Mutating a helical minibinder against a Prevotellaceae single-stranded DNA-binding protein

Target, the single-stranded DNA-binding protein (possibly one domain of it): MLIGNVGQEPEIKYVDQGVAVARIRLATTERGYTLQNGTQVPDHTDWHNVILWRRLAEIVEKYVHKGDKLYIEGRIRYTTYDDKQGQRRYATEIWADNMEMLSPKSENGLSSTATE

Starting binder: SLEEEKRERDDFMAFLYMLVMEGDEEAARLLRRVVRLARRWDREGSEEARREIARLGREMGKKRNVPFFKYFQ

In silico complex, binder last:
Amino acid sequence: MLIGNVGQEPEIKYVDQGVAVARIRLATTERGYTLQNGTQVPDHTDWHNVILWRRLAEIVEKYVHKGDKLYIEGRIRYTTYDDKQGQRRYATEIWADNMEMLSPKSENGLSSTATE
Amino acid sequence: SLEEEKRERDDFMAFLYMLVMEGDEEAARLLRRVVRLARRWDREGSEEARREIARLGREMGKKRNVPFFKYFQ
Repeated sequence: MLIGNVGQEPEIKYVDQGVAVARIRLATTERGYTLQNGTQVPDHTDWHNVILWRRLAEIVEKYVHKGDKLYIEGRIRYTTYDDKQGQRRYATEIWADNMEMLSPKSENGLSSTATE
Repeated sequence: SLEEEKRERDDFMAFLYMLVMEGDEEAARLLRRVVRLARRWDREGSEEARREIARLGREMGKKRNVPFFKYFQ
């Protein structure tokens, strides 16, 4: 499982009638800290390619935007392959089985209109 | 085993999805075929669909240097 923020607008493609595929760039950030000698260790961000299809891809298309916080369950897949230009590429992908939106907006701030 | 072969099929499909997202139109056409074959395999137990998926996986694997279906005989 993975929890992170969407780093850019999701990419959506339809491969066949009713068969959508989506890719999300998901950022997970390890917070930085300060060493005892005063040296600062910066935040570290890892990027993950999350592949979703069919129902999940359609949900992504409609509801998921850059900056959203998501929970992803799926299978991690490492692939080493040659691209069309003959370059050796390394890909790490998560094939999502489930997705939940965790923290879309502050309820007492920007999304509220009059409740407070 | 059958479950392992279906997992390999799913890995092959995931690879094709990745290529589709990179704009590979051949991968998109191939993925469409593989999805339809996978439904026949799952719905009907079609041995022909299973073998064709494996063949396509090996062919793509040679083209892109990825060992799909390496452990199946």

The site lay mostly on the target's β-strands, where the aromatics W53, Y81 and W95 and the aliphatics V15, V21 and I51 sat among charged residues such as E11, K13, R23 and R77. The 73-residue binder began with its first helix across this surface, its second beside target V15 and D16, and the end of its third near target D82. Every structure and binding outcome here was computed, and none was measured.

Trial 1. A14→R replaced a first-helix alanine that touched target W95. According to the prediction, the binder was no better or worse at holding the target, and the starting design remained the parent sequence. Arginine kept the W95 contact, but its extra length found no new partner.

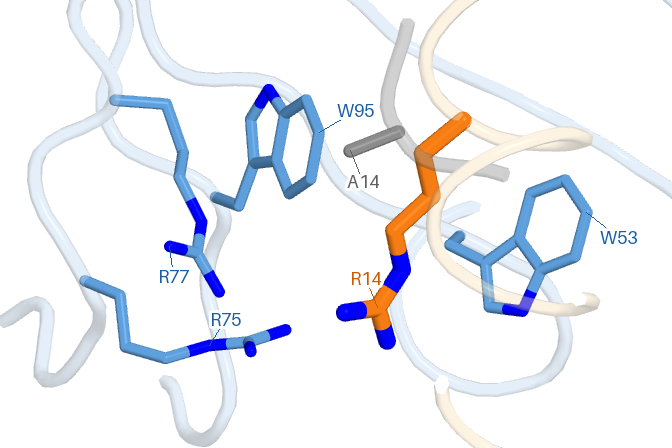
Binder A14→R near target W53, R75, R77 and W95, with the old side chain gray, the new one orange and target residues blue. Only one of the repeated predictions is pictured each time, with dashes for its possible hydrogen bonds; the text counts only contacts that most of the models share.

Trial 2. R39→Q changed a second-helix residue with no lasting hold on the target. The predicted effect on binding was negligible, and the mutation was dropped. Glutamine did not engage the target either, so the charge here probably mattered little.

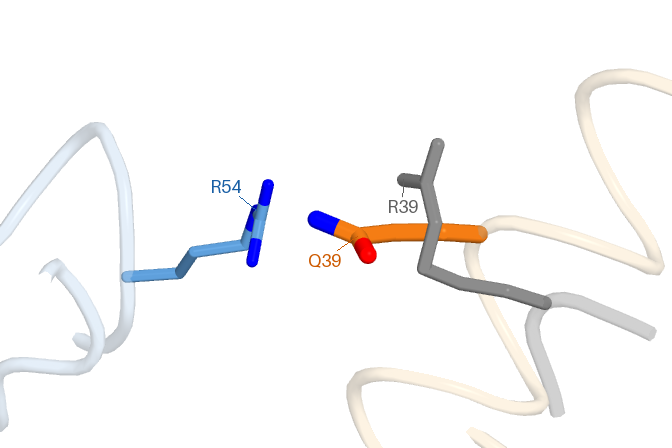
Binder R39→Q, shown with target R54.

Trial 3. E22→I replaced a first-helix glutamate that hydrogen-bonded to target Y81. The modelled binder was neither tighter nor looser than the parent sequence, which stood. Isoleucine lost the bond and formed nothing in its place, suggesting that this polar contact was dispensable.

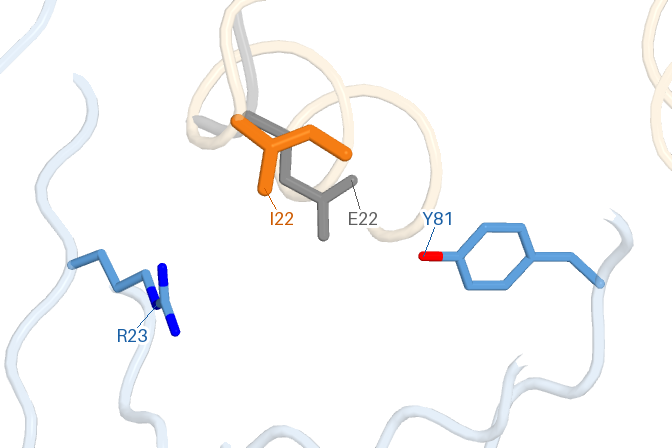
Binder E22→I beside target R23 and Y81.

Trial 4. Y17→A removed a first-helix ring that lay against target V21, I51 and W53. The prediction made the binder better at holding the target, and this became the parent sequence. Alanine touched target W95, binder L31 and V35 reached W53, and binder V20 gained a backbone hydrogen bond to K13. The tyrosine had probably acted as a wedge, keeping the helices from settling onto the strands.

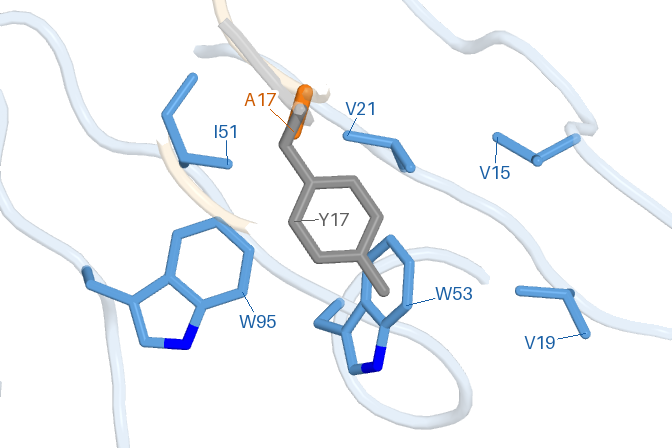
Binder Y17→A among target V15, V19, V21, I51, W53 and W95.

Trial 5. M21→E changed a first-helix methionine that rested against target K13 and R23 and made a backbone hydrogen bond to R23. The computed effect on binding was strongly unfavorable, and the mutation was discarded. No reliable bound arrangement emerged. Despite their positive tips, K13 and R23 probably offered mainly their hydrocarbon stems, a poor place to bury a carboxylate, especially with target E11 nearby.

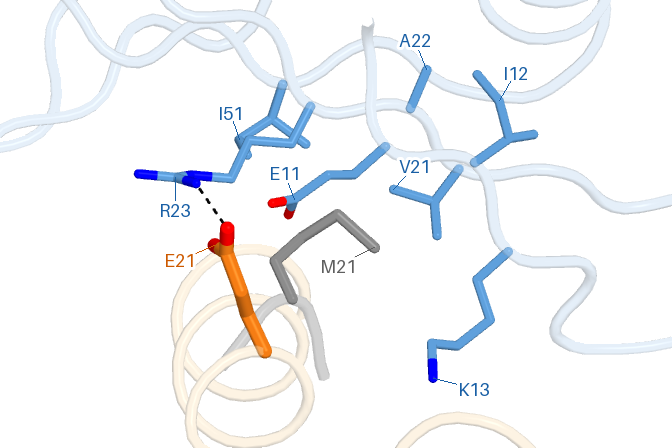
Binder M21→E with target E11, K13, V21 and R23 among the surrounding residues.

Trial 6. L19→P/D24→R/L31→W altered three binder contacts: first-helix L19 with target Y81, loop residue D24 in a salt bridge with K84, and second-helix L31 with V15 and W53. This likely made a far looser binder than the parent sequence, and it was set aside. The complex could not be modelled with confidence. Proline could break the helix, arginine could repel K84 and tryptophan could crowd the interface, but their effects were not separated.

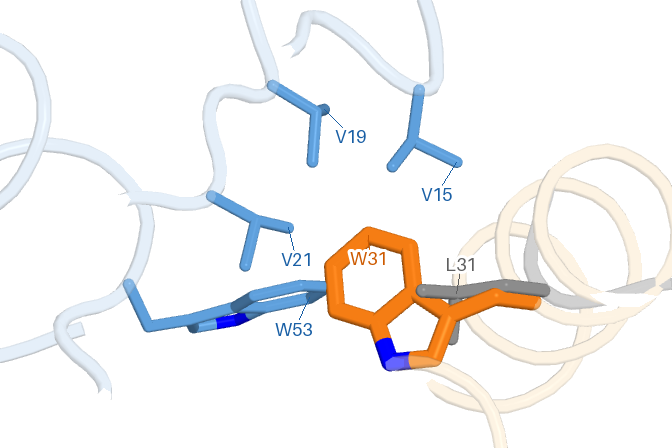
Binder L31→W, with the variant laid onto the earlier pose, near target V15, V19, V21 and W53.

Trial 7. R64→Y replaced a third-helix arginine that shared a backbone hydrogen bond with target D82 and sat near the like charge of K84. Predicted binding was about the same, so the parent sequence stayed. Tyrosine kept the backbone bond and leaned on Y81 and K84, while binder N65 gained a hydrogen bond to D82. Binder K63 now approached K84, however, perhaps trading one repulsion for another.

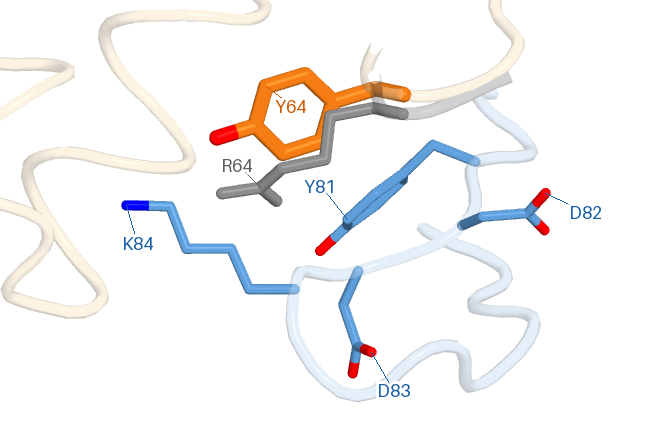
Binder R64→Y beside target Y81, D82, D83 and K84.

Trial 8. M21→F/R64→Y/F68→E changed the methionine on target K13 and R23, the arginine by D82 and K84, and a loop phenylalanine with no regular partner. The modelled effect on binding was favorable, and all three were carried forward. F21 spread across target E11, I12, K13, V21, A22 and R23. Y64 touched Y81, and E68 lay along Y78 to T80, hydrogen-bonding to T80. The broad ring at 21 plausibly covered its patch better, though this trial could not assign the credit.

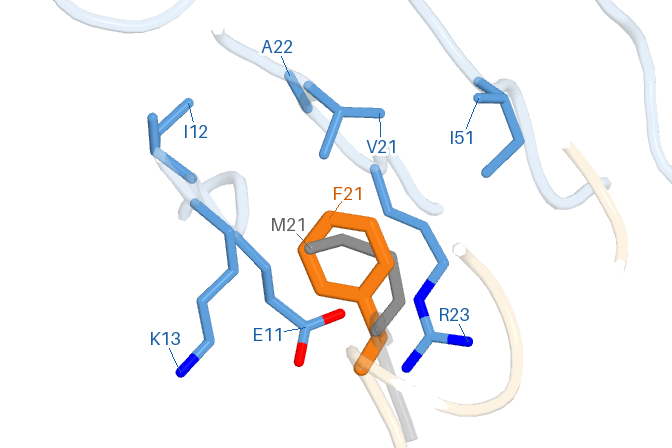
Binder M21→F with target E11, I12, K13, V21, A22, R23 and I51.

Trial 9. A14→H replaced the alanine that by then touched target R77 and W95. Binding was predicted to be tighter, and the variant became the parent sequence. Histidine met I51, W53 and W95 and hydrogen-bonded to W53, although binder F21 lost I12. A compact ring seemed to fill the space by the tryptophans in a way that neither alanine nor, in an earlier background, arginine had.

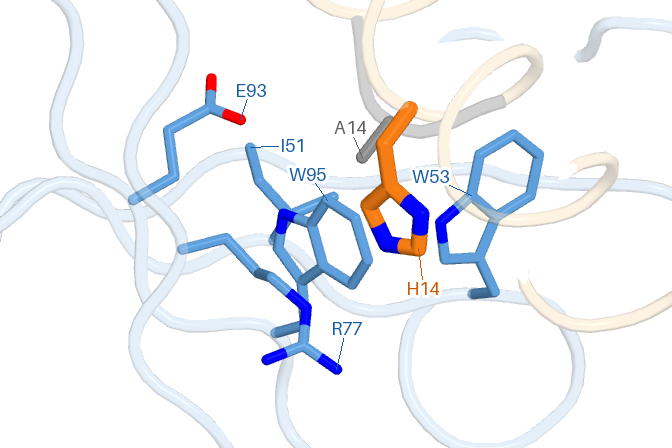
Binder A14→H among target I51, W53, R77, E93 and W95.

Trial 10. E4→L changed a residue near the binder's N-terminus, clear of the interface. The prediction left the binder holding the target about as well as before, and the mutation was not kept. Leucine also stayed out of reach, consistent with the lack of effect.

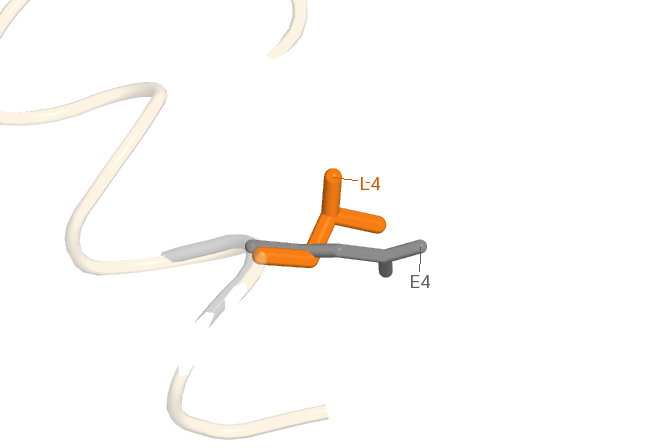
Binder E4→L, with no target residue close enough to draw.

Trial 11. E3→A/E4→L/K6→R/L30→V changed three residues near the N-terminus and one in the second helix, none in steady reach of the target. The computed effect on binding was favorable, and all four entered the parent sequence. None of the new side chains engaged the target, although binder L19 regained Y81 and Y64 met K84. A small shift in how the helices sat is possible, but the contacts did not explain the gain.

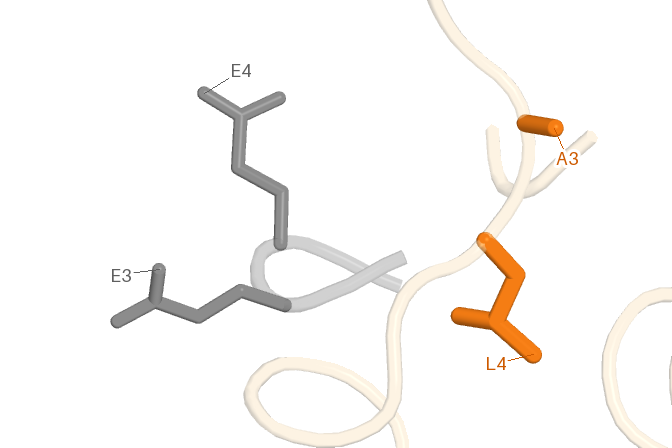
Binder E3→A/E4→L, with the old binder laid onto the new pose and no target residue near enough to show.

Trial 12. F21→M/Y64→R/E68→F restored three starting residues. F21 had covered the patch from target E11 to R23, Y64 had touched Y81 and K84, and E68 no longer had a consistent partner. The result was likely a much looser binder, and the parent sequence stood. Methionine missed E11, arginine lost the Y81 contact and put positive charge beside K84, and F68 stayed unengaged. Binder N65 also lost its hydrogen bond to D82. Weakening both ends of the interface together may explain the size of the drop.

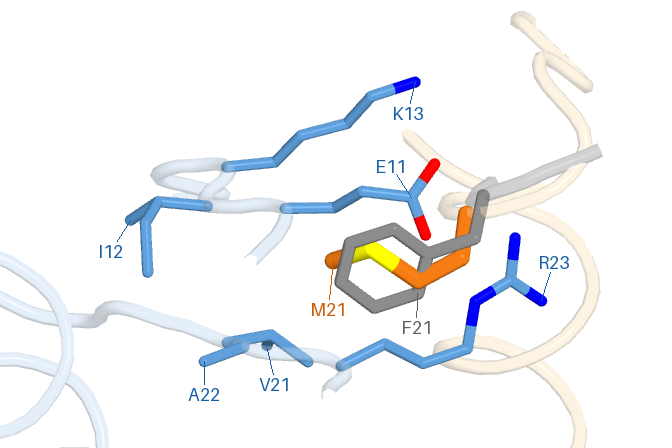
Binder F21→M beside target E11, I12, K13, V21, A22 and R23.

Trial 13. F15→Y/L19→A/L31→R changed first-helix F15, on target T79 and Y81, along with L19, on Y81, and L31, on V15 and W53. According to the prediction, the binder was far worse at holding the target, and the variant was dropped. It found no dependable placement. Burying arginine against a nonpolar patch and shortening L19 were both plausible causes. As in trial 6, the two leucines changed together, so neither could be blamed alone.

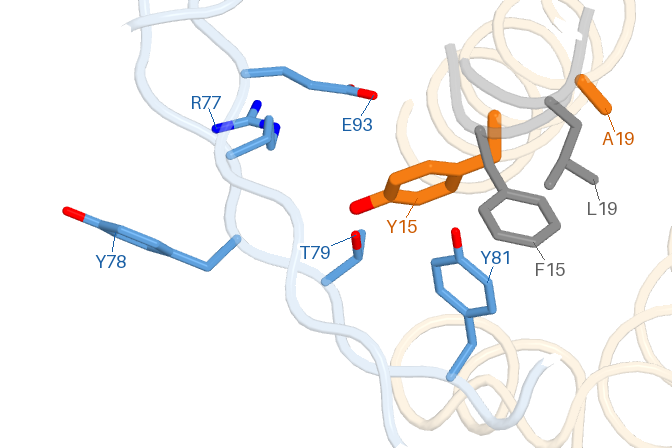
Binder F15→Y/L19→A near target R77, Y78, T79, Y81 and E93.

Trial 14. F21→M, this time alone, removed the ring lying over target E11, K13, V21, A22 and R23. The predicted effect on binding was unfavorable, so phenylalanine stayed. Methionine kept all those partners except E11, and binder R36 lost its close packing with D16. This isolated a preference for phenylalanine, probably for its broader, more rigid face. The drop was smaller than in trial 12, suggesting that position 64, position 68 or both also contributed there.

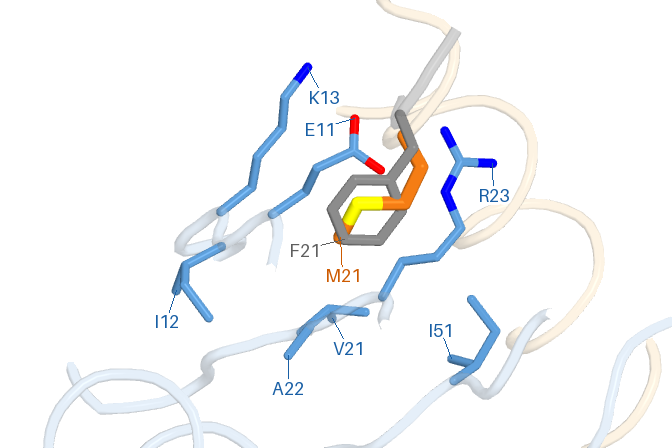
Binder F21→M with target E11, K13, V21 and R23 among its neighbors.

Trial 15. F15→Y/M18→V/Y64→F/E68→D changed three binder residues touching target Y81, plus the unengaged E68. F15 had also met T79, M18 had met E93, and Y64 had met K84. The modelled binder was looser than the parent sequence and was not kept. Y15 lost Y81, V18 lost E93, F64 retained only the backbone bond to D82, and D68 merely grazed Y78 and T80. The salt bridge from binder D24 to K84 also disappeared. Thinner packing around Y81 was a likely cause, though no single mutation was isolated.

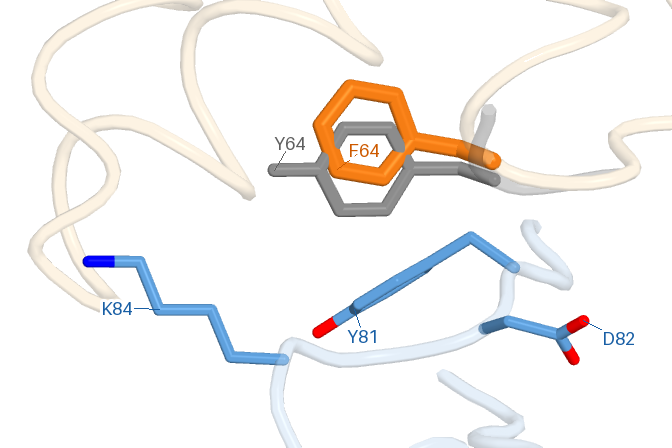
Binder Y64→F beside target Y81, D82 and K84.

Trial 16. M13→L/M18→Y/D42→Y/N65→G changed first-helix M13, on target W53, and M18, on Y81 and E93. It also replaced D42, outside the interface, and loop residue N65, which hydrogen-bonded to D82 and R88. The prediction made the binder worse at holding the target, and the parent sequence remained. L13 kept W53, Y18 added contact with A91 and a hydrogen bond to Y81, and Y42 stayed clear. G65 kept only its backbone bond to R88, and binder Y64 lost K84. A more flexible loop without its hold on D82 may have outweighed the new contacts.

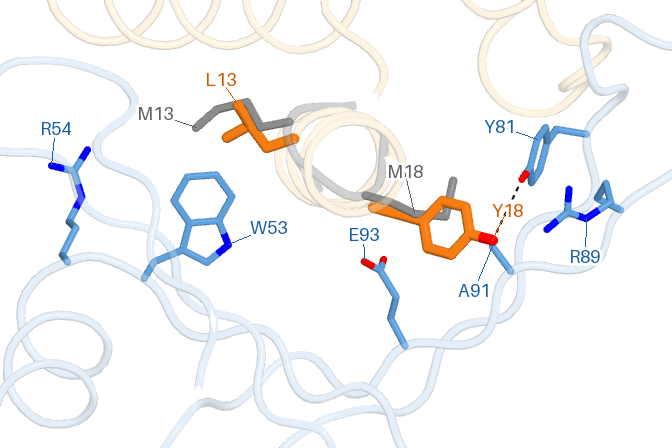
Binder M18→Y/M13→L near target W53, R54, Y81, R89, A91 and E93.

The best design came from trial 11 and carried E3→A/E4→L/K6→R/A14→H/Y17→A/M21→F/L30→V/R64→Y/F68→E. It was predicted to bind far better than the start, with a confidently modelled interface.

Final binder: SLALERRERDDFMHFLAMLVFEGDEEAARVLRRVVRLARRWDREGSEEARREIARLGREMGKKYNVPEFKYFQ

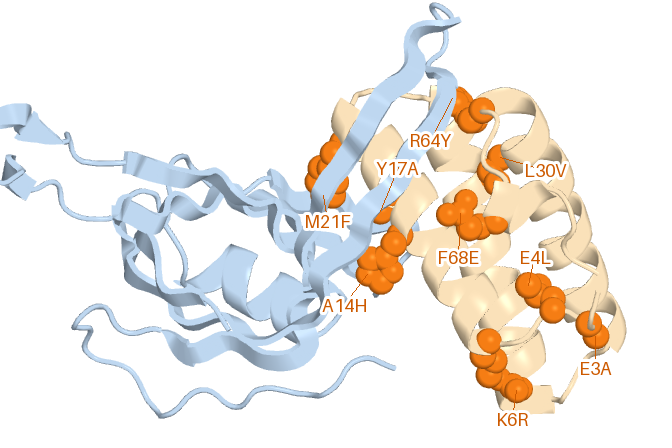
The final complex, with the target pale blue, the binder pale orange and side chains that differ from the start as orange spheres.

For this target, the predictions favored close, largely nonpolar packing on the strands. The clearest preferences, each shown by a single mutation, were for histidine at binder position 14 against target I51 and W95, alanine rather than tyrosine at 17 by W53, and phenylalanine at 21 across K13, V21 and R23.

Evidence from combined mutations also favored keeping binder F15, M18, L19 and Y64 around target Y81, L31 on V15 and W53, and N65 bonded to D82. Binder D11, D24 and R36 supplied salt bridges to target R77, K84 and D16, though none was tested alone. Positions 4, 22 and 39 tolerated the substitutions tried. The predictions argued against bulk at 17, an acid at 21, and replacing the leucines at 19 and 31 together.